A binder lying across a β-sheet faces a mixed chemical problem: it must cover exposed hydrophobic side chains while accommodating the polar groups and charges among them. The site on this target, a baseplate assembly protein, posed that problem, being built mostly of strands with loops and a helix alongside. All structures and binding effects described here were predicted by computer, and none was measured at the bench.

The target sequence was: MALKRMIVELGMGTDLRGSDYTKAAVRALKDALWHNSLTIAPALGKAPEDMHVRVLVGVPKPTLVDRAAVAAVLPYGTREVDVVEGGLEIMNDDGTNLTVIANVAAVVYLNVENA

The starting design, a 71-residue minibinder, was: SMSLEELFQRGLRRFYKALKEKGVSPKKVKKYMYWFAYLVSIMPDGDEHTEEDEERVFEKAMEDVEKALSQ

In silico complex, binder last:
Amino acid sequence: MALKRMIVELGMGTDLRGSDYTKAAVRALKDALWHNSLTIAPALGKAPEDMHVRVLVGVPKPTLVDRAAVAAVLPYGTREVDVVEGGLEIMNDDGTNLTVIANVAAVVYLNVENA
Amino acid sequence: SMSLEELFQRGLRRFYKALKEKGVSPKKVKKYMYWFAYLVSIMPDGDEHTEEDEERVFEKAMEDVEKALSQ
């Protein structure tokens, strides 16, 4: 049995009210996973518990992200969450509000039997 | 060389800077950033991507933006 890299899902998430980096990161991960990653194990005849997901989060201030909250988005399987400098801050037209964008890569692995 | 996720993170920041320099509105910036994410998502998976790969996807994304803005 070995972990095989099956797919990478990319996502982005925002916090429109300012600098809630955790909320932006959580939304980015949900965006990344919404259509494909939660169904990949069943589609291959595997239990969802057989998934291992490496989550790479990019935000402007990595120390402000609650990694446990990000990990909790994944309902089953194993996970690793790394938070690094990335993402964006976009000022609105009149300079009164800063929108945070987090970017996420969710790299999905499955345990498969080696031949 | 770099992983696809590293290329994604570096590329997004570079692409945002380029859109800002072109004066693209914040609403369109968000739309084009998602388009950039799509372009990266169809690249081969792996950890052997080069700076040339990074340059190629950036140039493609900018070309697409320029076409969209000229319409």

Helix 1 of the binder lay against target Leu10, Leu56, Leu88 and Asn103, and helix 2 against target Leu10 and Met12. Binder Glu5 and Asp45 each formed a salt bridge with target Arg5. Every mutant was made from the best design so far.

The first mutation was Pro26Ala, in helix 2, where the proline had rested against target Asp93. Its predicted effect on binding was favorable, and it was kept. The Ala26 backbone hydrogen-bonded to that aspartate, although binder Tyr16 lost its hydrogen bond to the backbone of target Glu89. Proline has no amide hydrogen to donate, so supplying one probably explained the gain.

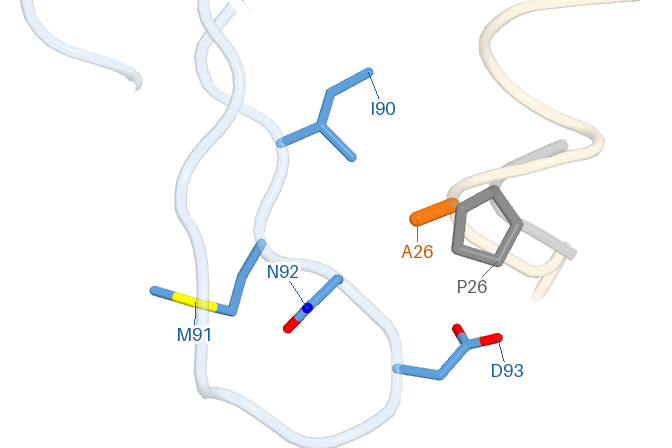
Pro26Ala is shown near target Ile90 and Asp93, with the old side chain gray, the new one orange and target residues blue. Here and below, any dashes link polar atoms that lie close in one sampled model; some don't hold up in repeat predictions, and the text doesn't count them.

Tyr16Gln replaced a helix 1 ring that covered target Leu88 and Ile90. This mutant was expected to bind less avidly than the best design so far. It could not be placed reliably on the target; in this sequence, the ring may have supplied packing that nothing else replaced.

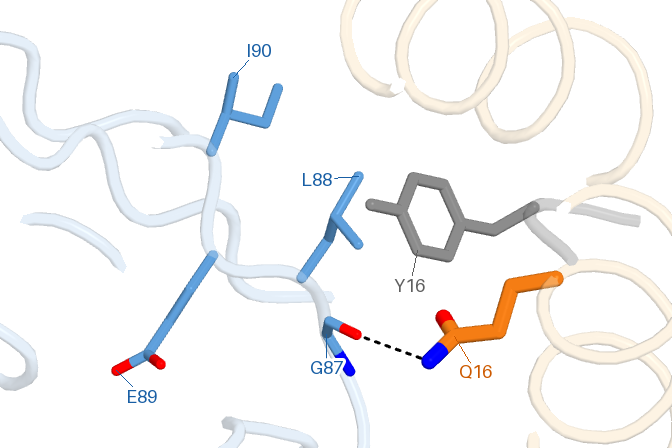
Tyr16Gln is shown beside target Leu88, Glu89 and Ile90.

Tyr16Ile changed the same ring and came with Ala37Leu, in helix 2, where the alanine touched target Met12. Following these mutations, the modelled complex showed essentially unchanged binding, and neither was kept. Ile16 only grazed target Gly87 and Leu88, whereas Leu37 spread over target Leu10, Gly11 and Met12. A gain on one helix may have offset a loss on the other.

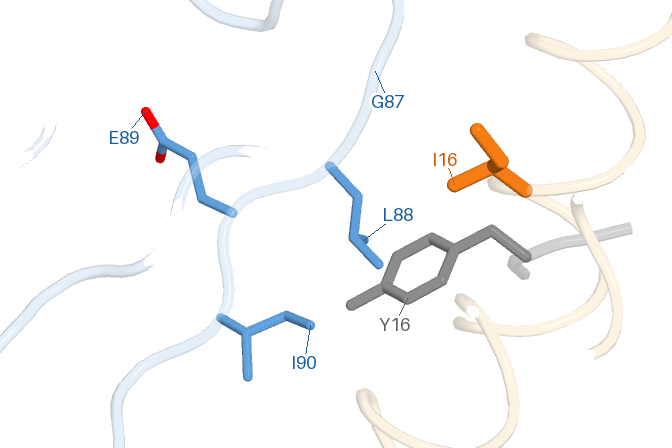
Tyr16Ile is shown with target Gly87, Leu88 and Ile90.

Arg13Ala removed a helix 1 salt bridge to target Glu85, while Ala37Arg lengthened the side chain next to target Met12. Per the model, the pair probably enhanced recognition of the target, and both were carried forward. Ala13 made no lasting contact, but Arg37 lay along target Leu10, Gly11 and Met12 and formed a salt bridge with target Asp31. Binder Tyr16 also regained its hydrogen bond. Arginine's hydrocarbon stem and charged tip seemed suited to a greasy patch beside an acid, though neither mutation was tested alone.

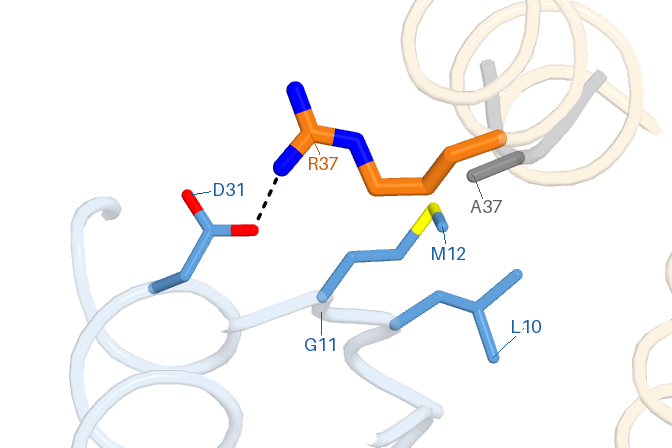
Ala37Arg is shown with target Leu10, Gly11, Met12 and Asp31.

Lys30Tyr replaced a helix 2 lysine that leaned on target Ile101. The mutant was predicted to retain about the same affinity and was set aside. Tyr30 touched target Thr14, Ile90, Thr99 and Ile101 and hydrogen-bonded to that Thr99. The contacts did not explain why this broader footprint brought no benefit.

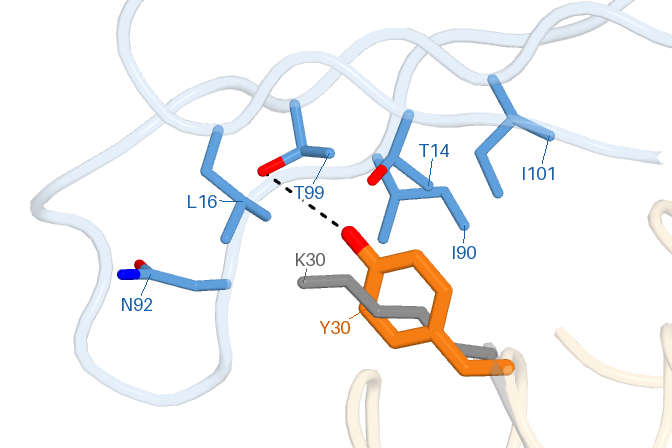
Lys30Tyr is shown among target Thr14, Ile90, Thr99 and Ile101.

Phe8Tyr added a hydroxyl to a helix 1 ring seated on target Leu10 and Asn103. The computed effect on binding was severely detrimental. No dependable binding arrangement emerged, but the hydroxyl may have lacked either room or a hydrogen-bonding partner.

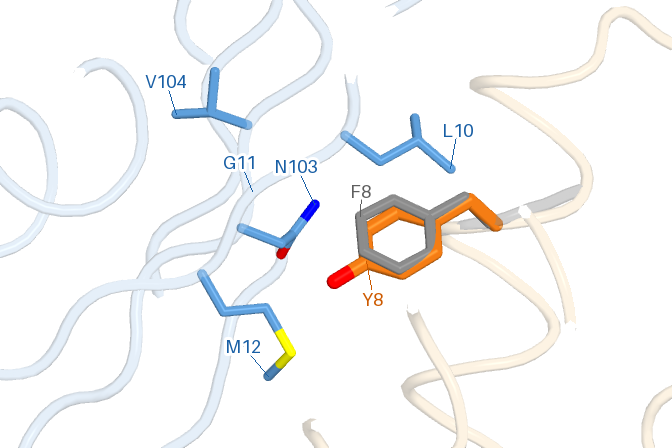
Phe8Tyr is overlaid on the earlier design's pose, near target Leu10 and Asn103.

Phe8Leu replaced that same ring, together with Ala26Glu, where the alanine touched target Ile90 and Asn92 and bonded to target Asp93. This mutant was expected to bind far less avidly than the best design so far. Its position on the target was uncertain. Loss of the flat aromatic surface, repulsion between the new glutamate and target Asp93, or both could have been responsible.

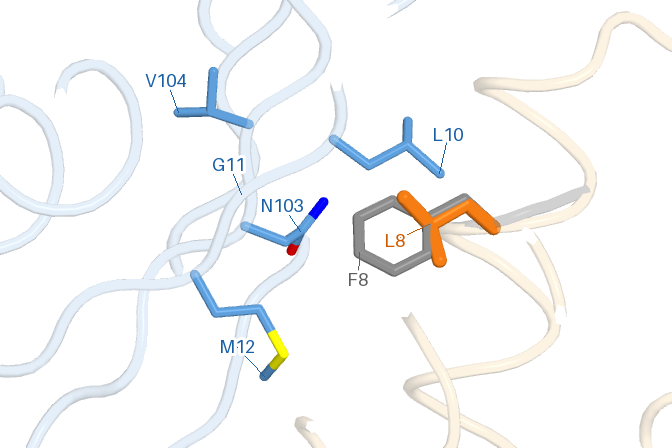
Phe8Leu is overlaid on the earlier design's pose, near target Leu10, Met12 and Asn103.

Glu5Lys reversed a helix 1 charge paired with target Arg5, and Tyr34Arg replaced a helix 2 ring that contacted target Met12 and hydrogen-bonded to its backbone. Following both mutations, the modelled complex showed greatly impaired binding. The binder sat differently, with Lys5 lacking a stable partner and Arg34 bridging to target Glu49. Charge repulsion and the loss of the ring were both plausible causes.

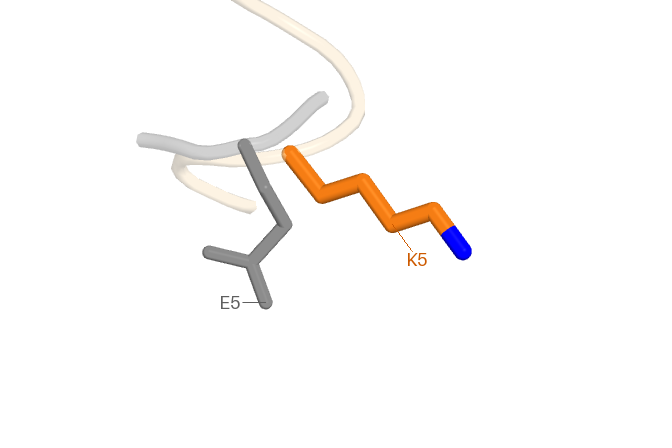
Glu5Lys is shown with the old binder laid onto the new pose and no target residue close enough to draw.

Arg37Ser and Asp45Met removed the salt bridges to target Asp31 and Arg5, respectively, the latter made from a binder loop. Per the model, they probably impaired recognition severely. No trustworthy complex was obtained. Losing two charge pairs could have left the binder poorly anchored, but their separate shares were unknown.

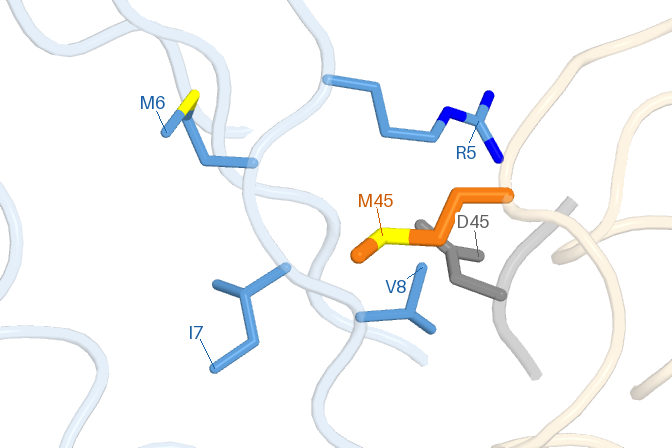
Asp45Met is shown beside target Arg5 and Val8.

Phe8Ile put a branched side chain in place of the ring on target Leu10 and Asn103, while Ser41Ala changed a helix 2 residue that just brushed the same leucine. The mutant was predicted to lose affinity. Ile8 reached only target Leu10, Ala41 had no consistent contact, and the binder shifted, losing its hydrogen bonds to target Glu89 and Asp93. The ring may have helped to seat the whole binder, though Ser41Ala could also have contributed.

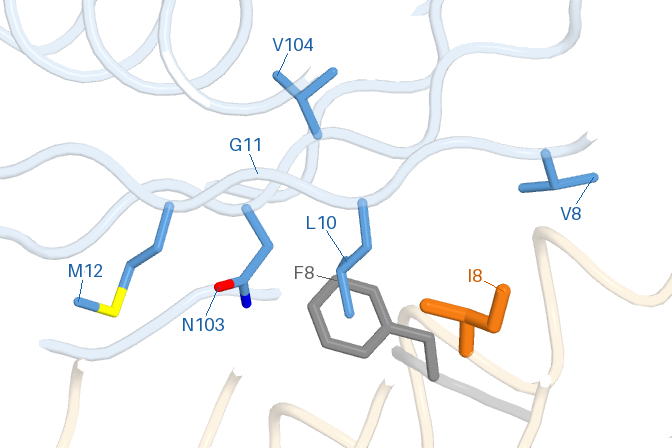
Phe8Ile is shown with target Val8, Leu10 and Asn103.

Gln9Asp altered a helix 1 residue that touched target Val84 and bonded to the backbone of target Glu85, and Arg37Asn shortened the partner of target Asp31. Their computed effect on binding was strongly detrimental. The binder found no convincing placement. Aspartate lacks glutamine's hydrogen-bond donor and asparagine lacks arginine's reach and charge, so either might have mattered.

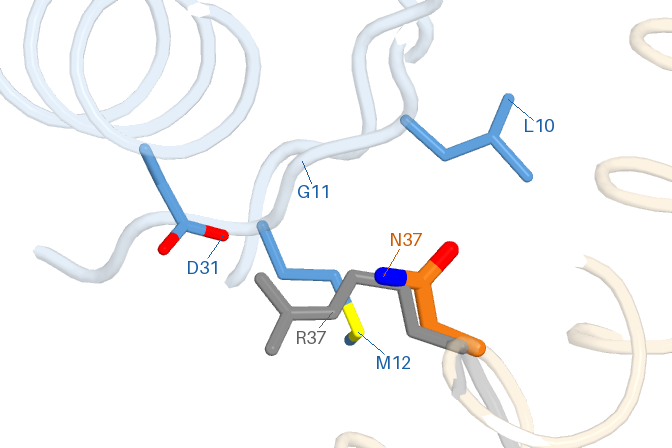
Arg37Asn is overlaid on the earlier design's pose, near target Leu10, Met12 and Asp31.

Leu12Arg introduced a charge where helix 1 met target Asn103. This mutant was expected to bind less avidly than the best design so far. The binder adopted another orientation, in which Arg12 had no persistent target contact. A long, charged side chain was probably hard to bury where the leucine had fitted.

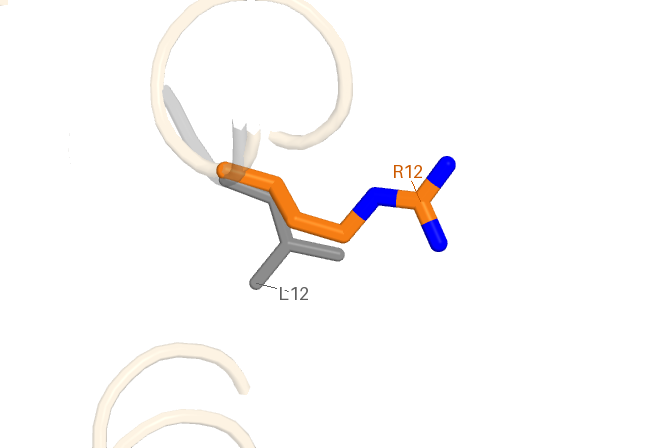
Leu12Arg is shown with the old binder laid onto the new pose and no target residue within drawing range.

Phe8Tyr and Tyr16Gln were then combined, changing the rings that lay on target Leu10 and Leu88, respectively. Following these mutations, the modelled complex showed impaired binding. The binder docked differently, and neither new residue held on to the target. This was consistent with the earlier result for Phe8Tyr alone, although the glutamine's part was unclear.

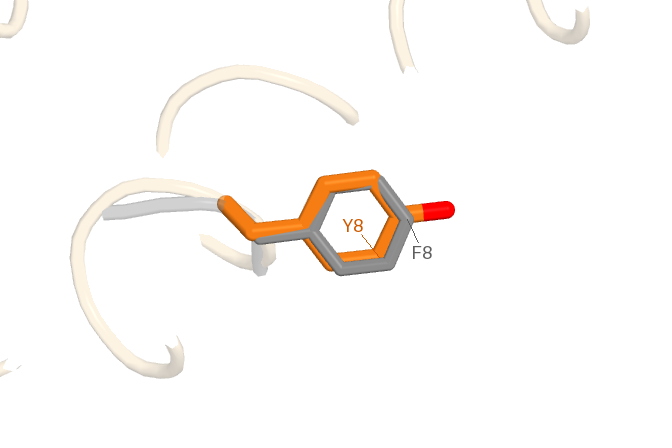
Phe8Tyr is shown with the old binder laid onto the new pose and no target residue near enough to include.

Tyr16Gln was also paired with Lys30Arg. The tyrosine had touched target Leu88 and bonded to the backbone of target Glu89, while the lysine had touched target Ile101. Per the model, the pair probably enhanced recognition greatly, and both were kept. Gln16 stayed against target Leu88 and hydrogen-bonded to target Asn103, and Arg30 lay on target Leu16. Binder Gln9 gained hydrogen bonds to the backbones of target Leu56 and Asn103, while some packing elsewhere was lost. This polar network may have driven the gain. Because Tyr16Gln had fared worse in other sequences and Lys30Arg was never tried alone, neither could take sole credit.

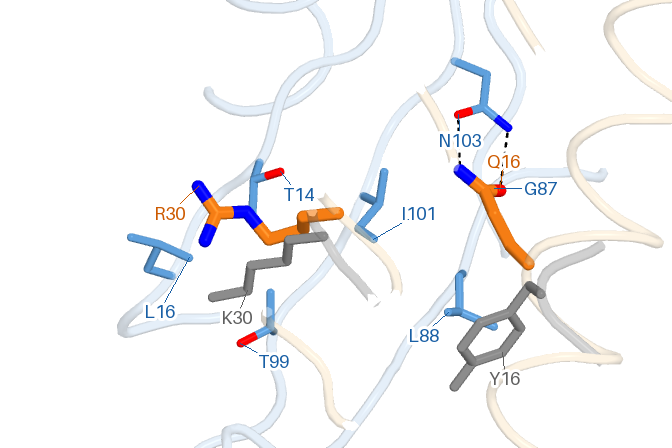
Tyr16Gln and Lys30Arg are shown with target Leu16, Leu88, Ile101 and Asn103.

Gln9Ile replaced the amide now bonded to the backbones of target Leu56 and Asn103. The mutant was predicted to lose a great deal of affinity. Ile9 touched both residues and target Val104, but the hydrogen bonds were gone, as was the one from binder Ala26 to target Asp93. Hydrophobic contact apparently could not substitute for satisfying those backbone groups.

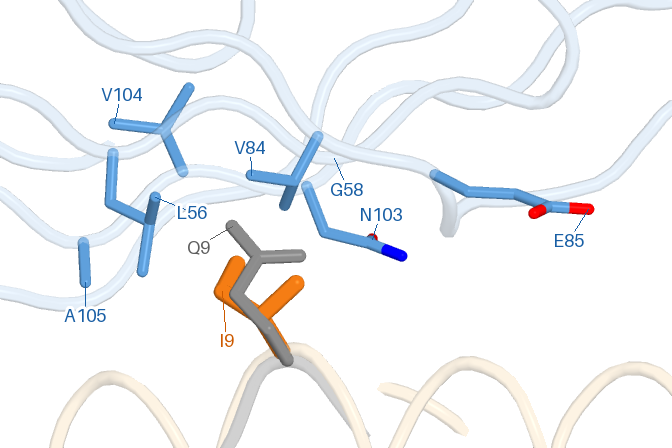
Gln9Ile is shown with target Leu56, Asn103 and Val104.

Gln9Ile was next joined by Ala26Gln, where the alanine sat against target Ile90 and bonded to target Asp93. The computed effect on binding was highly detrimental. Ile9 contacted target Leu56, Gly58, Asn103 and Val104, and Gln26 still touched target Ile90. Neither position kept its hydrogen bonding, which probably accounted for the loss.

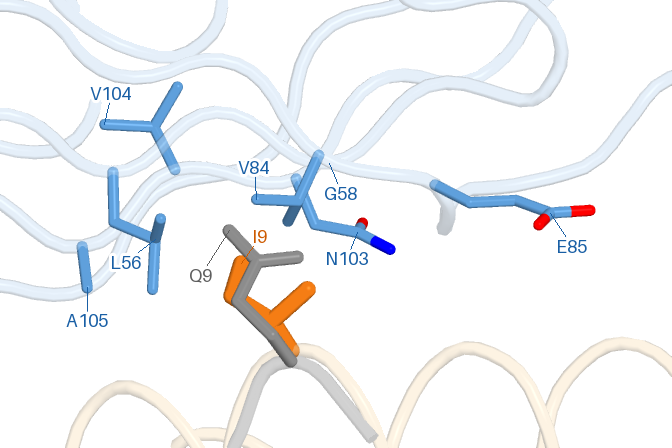
Gln9Ile is shown with target Leu56, Gly58, Asn103 and Val104.

Ala26Gln alone changed the same alanine while leaving binder Gln9 in place. This mutant was expected to bind far less avidly than the best design so far. Its docking could not be settled, but a longer side chain may have hindered the backbone's approach to target Asp93.

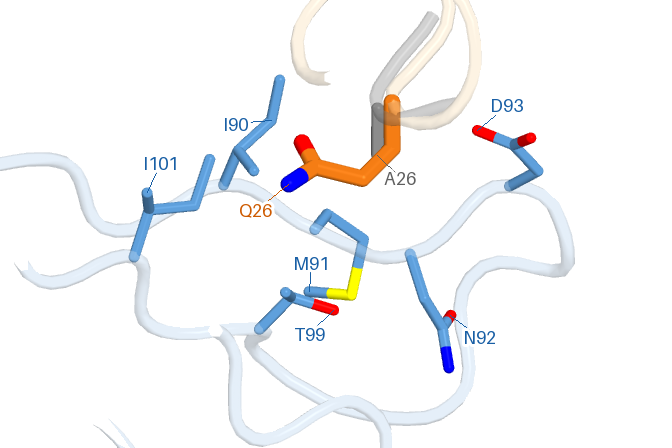
Ala26Gln is overlaid on the earlier design's pose, near target Ile90, Asn92 and Asp93.

The best design overall carried Arg13Ala, Tyr16Gln, Pro26Ala, Lys30Arg and Ala37Arg, and was predicted to bind far better than the start.

Its sequence was: SMSLEELFQRGLARFQKALKEKGVSAKKVRKYMYWFRYLVSIMPDGDEHTEEDEERVFEKAMEDVEKALSQ

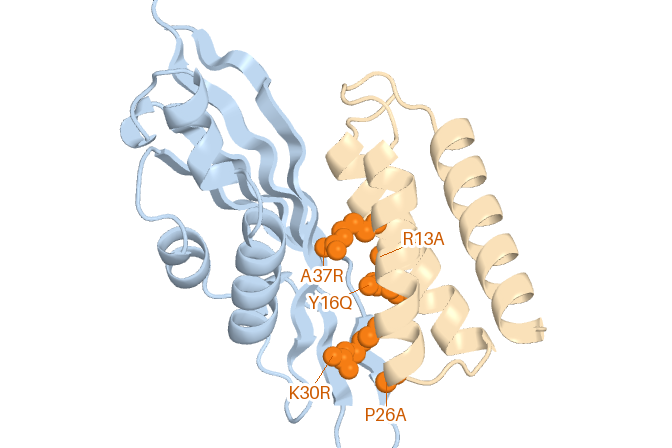
The whole final complex is shown with the target pale blue, the binder pale orange and side chains that differ from the start as orange spheres.

The predictions favored a binder with a hydrophobic center and precisely placed polar groups around it. At the center, they preferred Phe8 on target Leu10 and Leu12 against target Met12 and Asn103, with binder Met33, Tyr34 and Val40 adding cover. For hydrogen bonds, they favored Gln9 facing the target backbone, a small Ala26 with its backbone available to target Asp93, and Gln16 reaching target Asn103, a benefit seen only alongside binder Arg30. For charge, they favored Glu5 and Asp45 around target Arg5 and a long, basic Arg37 reaching target Asp31, although these positions were changed only in double mutants. They disfavored tyrosine at binder position 8, and probably aliphatic residues there too, along with isoleucine at 9, arginine at 12, and proline or a long side chain at 26.